# Swapping side chains on a nanobody against an ABC transporter

The target is an ABC transporter from a Porticoccaceae bacterium, possibly just one domain of it.

Target sequence: MARYIIFGLLLSAATLSFSNEGDSNDPFEGFNRVFYELNFNILDPLLIKPVAVVYDGIAPKPLRVGLRNFFSNLDEIPNLANNILQGKLSAAGQNGGRFIINTTFGLAGFLDIAKSAGLYPAEKEDFGQTLAVWGVPEGPYLMLPFFGPSTLRDAPSNYVDSLLDPFNYNDSLSVRVAVKGVDLISLRADLLGIDDVMSGDEYLFVRDVYLQNREYVISDGVIEDDFDDLEDY

Starting nanobody: QVQLVESGGGLVQPGGSLRLSCAASGFTLDYLNNYWVRQAPGKGPEWLSHMYKGSNSTKYTDSVKGRFTISRDNAKNTLYLQMNSLKPDDTAVYYCVAEAYGGFFVFYWGQGTQVTVSS

The predicted pose of the binder on its target:
């Protein structure tokens, strides 16, 4: 199992290092390597993974699905805002419709009623993607403690997106931390079966794959095309 | 324990069709974003298509739009790529990739399957 995953990663790394000149856009490599070590070799194995293992062992599947749906429904708010800011009004309507339906008829989003009625989740949209559509370059690569790979454009964009999280306006720090902790633990628990891959064999591989995937995700929504982008996703 | 296994590659003539499969075990594909990525000889990887987690929403890069179709069968935990109107330029190793989120941003790669489009 792990040998085939590691072999595939090694082949991809050799290929990625050949692909283009993006390899030199890492002026903060020293700090990024320290934070890479913190995230993947300290925080995850000593704190986040152990808690996620307990959650996986005691939380019944309907609760896990319900929490995933609940947090996904909260994401509809920043998705809606960013779709509007990018001019994707049909996708924004989809976000709003899903949010209203699931919040009212889906027990505050624990049940994805909209999906059962054929209104499927739209692509995630974040403020980093919005800035890219507006022409802001991505800037240098950053490895953020607790948050993982990012860029100078994307890192502050996460803060902007967090302003649309209703729980961030709760007066209690304990509630804000608890809500974010449950979200993180539920996500990490879904990934427990792929831990061997998440050990990360090489800093450069993680960086290059993130940057290439980010370019793919953004270019489908940013790059000029011969069609009207206001009507397509 | 965790595995992505691609199949369905082979030799095909220009204009032909091929259907790639990617069977996942040890985790649920529907919980993660799923991608098809190819690498032609002497070139860097090209991200072709993906299917958004928990959704039927799909996206394609311009070079394959209209010719390739991504789909996922959640009951079989399998991702598919239907490739039509194949061109010699489509010759590459095709990888199935699953994406994790958050501070543990990780891509899970399959072994790859070779597709050769030649007369």
């Amino acid at each position: 199992m792990a040998r085939y995953i590691i072999f595939g990663l090694l082949l991809s790394a050799a290929t990625l290092s050949f692909s283009n000149e993006g390899d030199s856009n890492d002026p903060f490599e020293g700090f990024n390597r320290v934070f890479y070590e913190l995230n993947f070799n300290i925080l995850d194995p000593l704190l986040i993974k152990p808690v996620a293992v307990v959650y996986d062992g005691i939380a019944p599947k309907p609760l896990r699905v319900g929490l995933r749906n609940f947090f996904s429904n909260l994401d509809e708010i920043p998705n809606l805002a960013n779709n509007i800011l990018q001019g994707k009004l049909s996708a924004a309507g989809q976000n709003g419709g899903r949010f209203i339906i699931n919040t009212t008829f889906g027990l505050a989003g624990f049940l994805d009623i909209a999906k059962s009625a054929g209104l499927y989740p739209a692509e995630k949209e974040d403020f980093g993607q919005t800035l890219a559509v507006w022409g802001v370059p991505e800037g240098p690569y950053l490895m953020l403690p607790f948050f993982g790979p990012s860029t100078l454009r994307d890192a502050p964009s996460n803060y902007v997106d967090s302003l649309l999280d209703p729980f961030n306006y709760n007066d209690s720090l304990s509630v804000r931390v608890a809500v974010k902790g449950v979200d993180l633990i539920s996500l990490r628990a879904d990934l427990l079966g792929i831990d061997d891959v998440m050990s990360g064999d090489e800093y450069l591989f993680v960086r290059d794959v993130y940057l290439q995937n980010r370019e793919y995700v953004i270019s489908d929504g940013v790059i000029e095309d011969d069609f009207d982008d206001l009507e397509d996703y | 324990q965790v595995q992505l296994v691609e199949s369905g590659g082979g030799l095909v003539q220009p204009g032909g069709s091929l259907r790639l499969s990617c069977a996942a075990s040890g985790f649920t594909l529907d919980y993660l974003n799923n991608y098809w990525v190819r690498q032609a000889p002497g070139k860097g990887p090209e991200w072709l298509s993906h299917m958004y987690k928990g959704s039927n929403s799909t996206k394609y890069t311009d070079s394959v739009k209209g010719r390739f179709t991504i789909s996922r069968d959640n009951a079989k935990n399998t991702l598919y790529l239907q490739m039509n109107s194949l061109k010699p330029d489509d010759t590459a190793v095709y990888y199935c990739v699953a994406e994790a989120y958050g501070g543990f941003f990780v891509f899970y790669w399959g072994q790859g399957t070779q597709v050769t489009v030649s007369s």

The site is largely helical. It mixes hydrophobic target residues (I48, F146, L184, L187, L191, I194) with polar and charged ones (N39, D44, R188), and extends to the target's Y120–K124 loop and the helix bearing Y216.

All binding outcomes and structures here come from computation, and none is measured. Numbering runs sequentially along each chain rather than by an antibody scheme. Every swap is made in the nanobody, on the best design so far, called the current lead.

## Mutant 1

Q: What happens when CDR3 takes G102W, F104L and Y108A?

A: Predicted affinity increases, and this becomes the current lead. G102 has no steady contact, whereas W102 lies against target L187, R188 and L191. As the pose shifts, position 104 trades target I48 and R188 for N39, F40 and D44, while position 108 gives up target I5 and I194. Covering leucines with a broad ring plausibly contributes, though no swap is isolated.

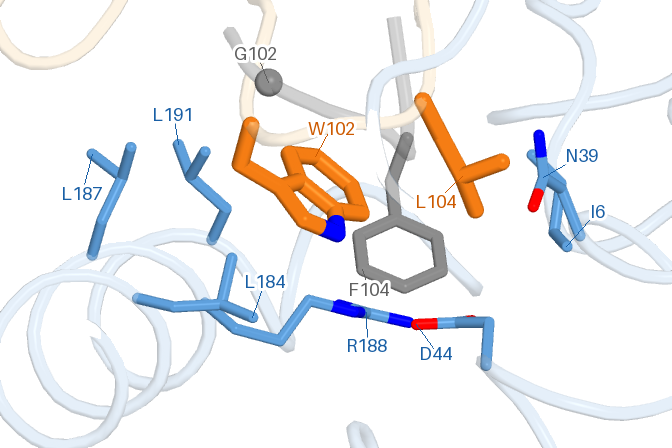
F104L and G102W, with old side chains gray, new ones orange, and target residues including N39, D44, L187 and R188 blue. In every panel, a dashed line is a polar contact in that particular model; the text goes by what most predictions agree on, which may be fewer bonds.

## Mutant 2

Q: How does L32F in CDR1 fare?

A: It is predicted to be tolerated, without gain, so the lead stays. The side chain moves from target L191 to L187 and D190, apparently an even trade.

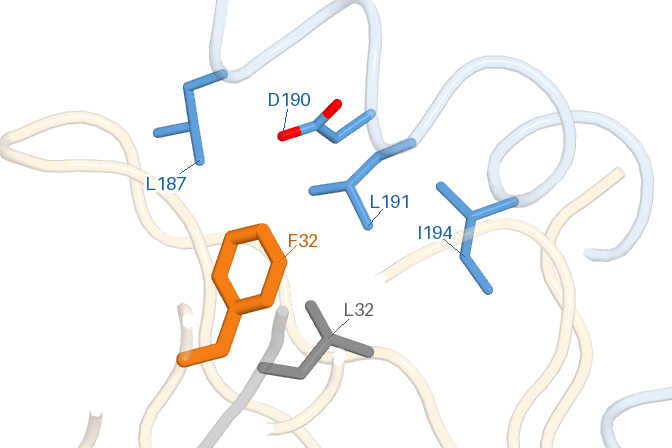
L32F beside target L187, D190, L191 and I194.

## Mutant 3

Q: What if G103F and F105G move a ring along CDR3?

A: The pair is expected to help and is carried forward. Position 103 keeps its backbone hydrogen bond to target G148 and adds contacts with N39, D44, I48, F146 and L184. Position 105 leaves target Y210 and N213, only grazing P149. The partly hydrophobic patch around position 103 seems the better home for a ring.

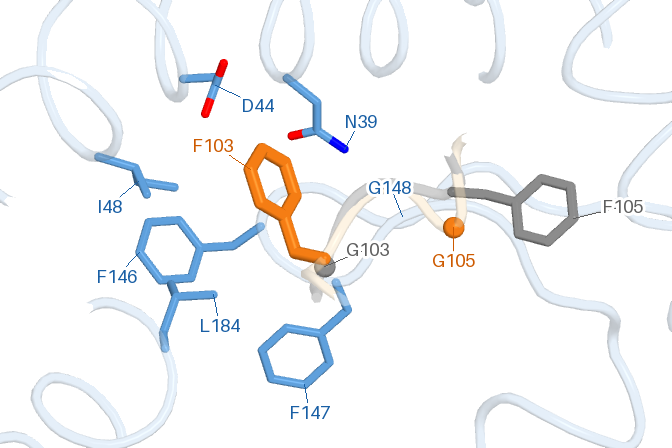
G103F and F105G with target N39, D44, I48, F146 and L184.

## Mutant 4

Q: What follows from Y52S in CDR2 with F103G in CDR3?

A: Predicted affinity decreases sharply, and the lead is unchanged. Y52 lies along target P121–K124, but the short serine only brushes E123. G103 vacates the patch around target I48 and F146. Either missing ring could explain the drop.

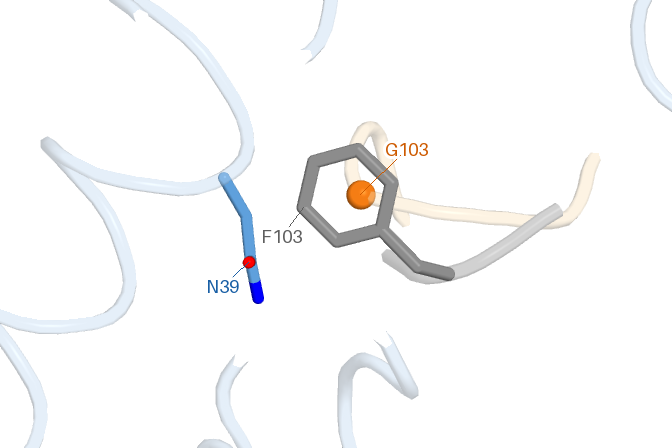
F103G near target N39, with the old binder laid onto the new pose.

## Mutant 5

Q: How do W102G, F103G and A108Y behave together?

A: They are predicted to be very damaging and are dropped. The glycines surrender the close contacts of W102 with target D44, L187 and R188, and of F103 with its patch. Y108 adds target D195 and V197 to I194, which apparently cannot compensate.

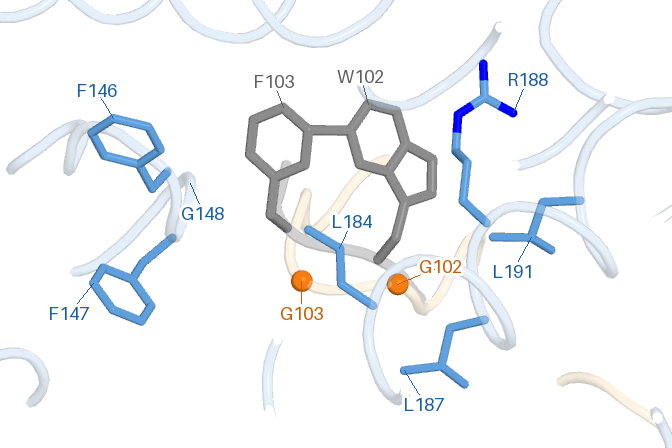
F103G and W102G with target F146, L184, L187 and R188.

## Mutant 6

Q: And if W102G and F103G come with L104Y?

A: This mutant is expected to hurt, so the lead stands. Y104 retains the leucine's contacts with target N39 and F40, adds F147 and G148, and hydrogen-bonds to the F146 backbone. It may partly replace the missing rings, but the glycines hardly engage the target.

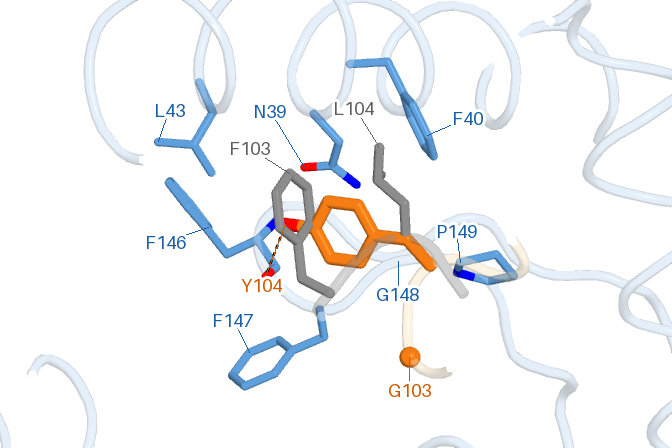
L104Y and F103G with target N39, F40, F146, F147 and G148.

## Mutant 7

Q: What about Y31D in CDR1 alongside W102G and F103G?

A: A large decrease in predicted affinity rules this out. Y31 only grazes target K61, and D31 finds no steady partner. The likelier cost is the CDR3 rings, along with a lost hydrogen bond from framework W47 to target Q212.

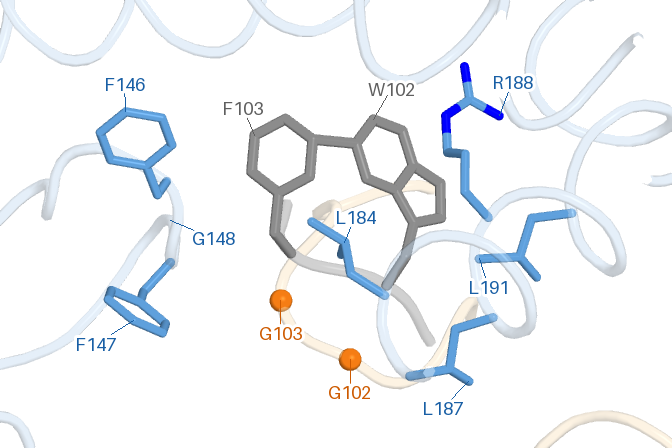
F103G and W102G beside target F146, F147, L184 and L187.

## Mutant 8

Q: What do S55Q in CDR2, with L104N and G105F in CDR3, do?

A: They are expected to hurt badly and are not kept. Q55 rests on target Y120 but lacks the serine's hydrogen bond to the P121 backbone. Polar N104 leaves target N39 and F40. F105 reaches target P149 and Y210, seemingly too little to offset those losses.

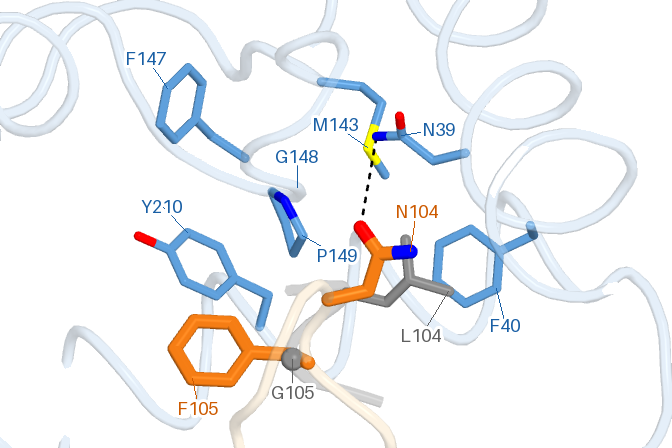
L104N and G105F with target N39, F40, P149 and Y210.

## Mutant 9

Q: How does G26I in CDR1 combine with L104R in CDR3?

A: Predicted affinity is about unchanged, and the lead stays. I26 gains a contact with target G193. R104 leaves target N39 and F40 and sits near the like-charged R214. New contacts in the shifted pose, including binder Y101 against target F40, may balance that repulsion.

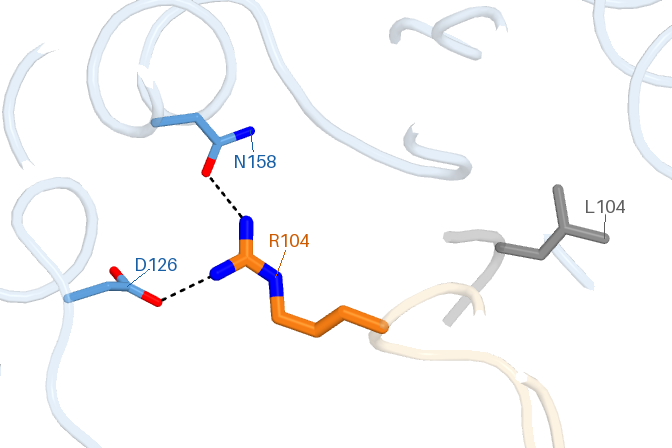
L104R with target D126 and N158, the old binder overlaid on the new pose.

## Mutant 10

Q: What is the effect of W102G, F103R and A108Y?

A: The set is predicted to be severely damaging and is discarded. R103 forms a salt bridge with target D183 but abandons the phenylalanine's patch. G102 has no steady contact, while Y108 adds target V197. A charge pair seems a poor substitute for the hydrophobic surface the rings cover.

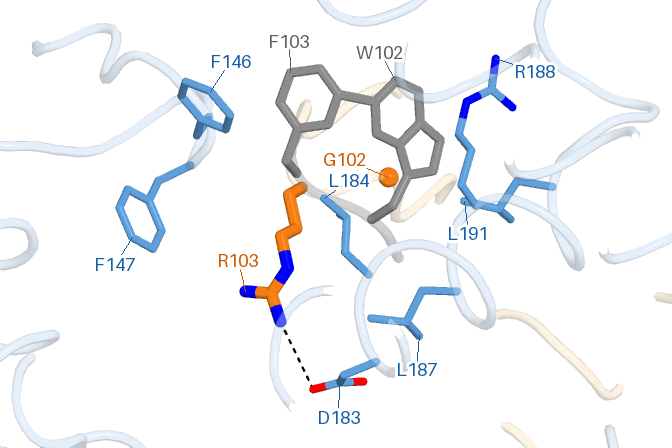
F103R and W102G with target F146, D183, L184 and L187.

## Mutant 11

Q: What does trimming CDR1 with F27A do?

A: The swap is predicted to be tolerated, though the lead stays. F27 lies against target I194, while A27 only skims D190, so this ring appears dispensable.

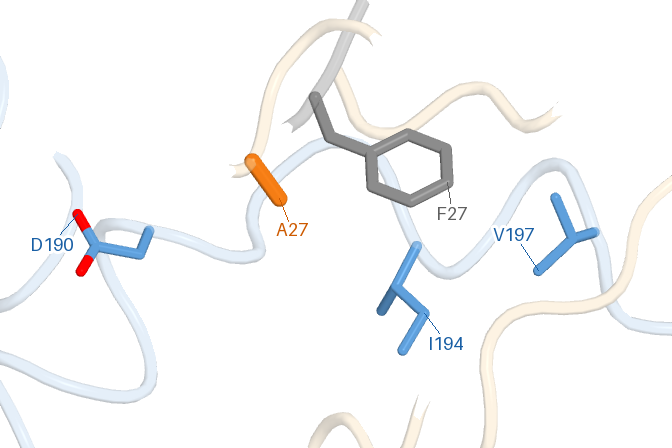
F27A near target D190, I194 and V197.

## Mutant 12

Q: What does A100L do in CDR3?

A: It is predicted to be advantageous and joins the current lead. Alanine scarcely reaches target L191, but leucine settles against both L191 and I194. Binder Y101 also gains target I194, and binder L104 gains target M198. The longer nonpolar side chain probably fills space beside this hydrophobic surface.

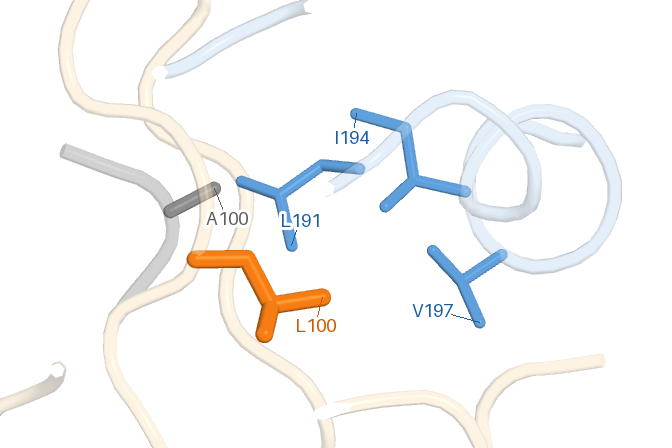
A100L with target L191, I194 and V197.

## Mutant 13

Q: How do N56S in CDR2, with Y101R and G105R in CDR3, turn out?

A: Predicted affinity decreases steeply, so the lead holds. Y101 hydrogen-bonds to target D44 and lies against L187, R188 and I194, whereas R101 only brushes target L187 and L191. S56 loses target Y120, and R105 finds no steady partner. Added charge may suit this leucine-rich area poorly, but the swaps cannot be separated.

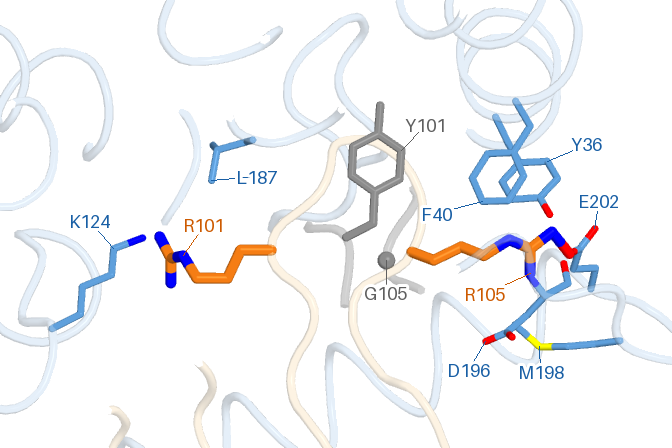
Y101R and G105R with target residues including F40, L187 and M198.

## Mutant 14

Q: What does A108Y do alone in CDR3?

A: Predicted affinity barely moves, and alanine stays. Y108 meets target V197 where alanine has no steady contact, while binder L100 loses target L191. This suggests that the losses in mutants 5 and 10 stem from positions 102 and 103.

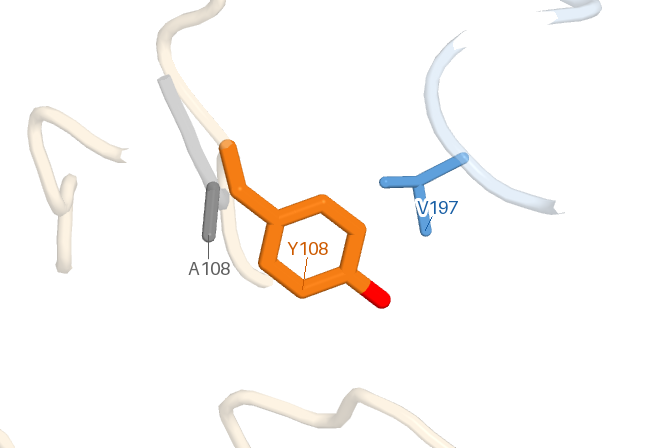
A108Y beside target V197.

## Mutant 15

Q: What comes of Y52I in CDR2 with L104Y in CDR3?

A: The pair is expected to hurt greatly and is not kept. I52 still touches target A122 and E123 but loses P121 and K124, including the hydrogen bond to the latter's backbone. Y104 trades target N39, F40, D44 and M198 for Y210, and binder Y101 loses its hold on target D44. Either swap could be responsible.

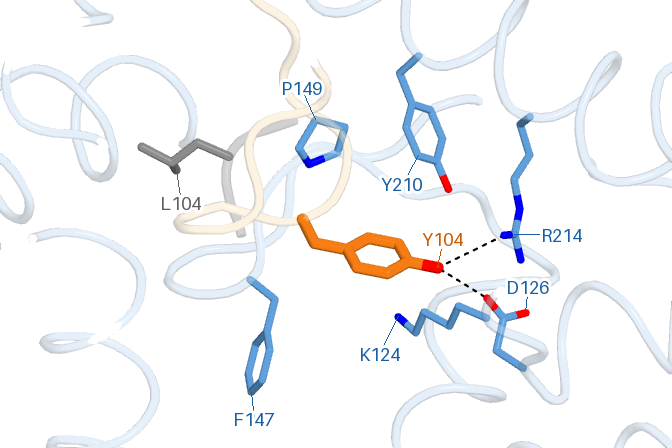
L104Y with target F147, P149, Y210 and R214, the old binder overlaid on the new pose.

## The resulting design

The best design is mutant 12, carrying A100L, G102W, G103F, F104L, F105G and Y108A. Its predicted affinity is far above the start's, and its interface is modelled with confidence.

Final nanobody: QVQLVESGGGLVQPGGSLRLSCAASGFTLDYLNNYWVRQAPGKGPEWLSHMYKGSNSTKYTDSVKGRFTISRDNAKNTLYLQMNSLKPDDTAVYYCVAELYWFLGVFAWGQGTQVTVSS

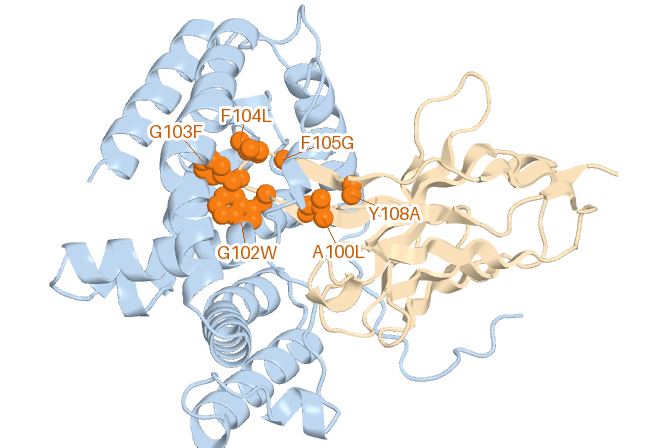
The final complex, with the target pale blue, the binder pale orange and side chains that differ from the start as orange spheres.

## What this target wants

The predictions favor large hydrophobic side chains across binder positions 100–104. L100 covers target L191 and I194, and is the only gain shown by a lone swap. Y101 combines ring contacts with a hydrogen bond to target D44. W102 ends up against target F147, L184 and L187, and F103 against target L43, I48, F146 and L184. Leucine suits position 104 beside target F40 and M198, although arginine is tolerated in the company of G26I.

In CDR2, the favored design keeps aromatic Y52 and small, polar S55 hydrogen-bonded to the backbone of the target's P121–K124 stretch. Binder Y35, W47 and H50 contact target Y216, but are never varied.

The predictions argue against combinations that strip the rings from positions 52 or 101–103, even when arginine brings a salt bridge. They favor keeping glycine at 105 alongside F103, and show little reward for rings at 27, 32 or 108.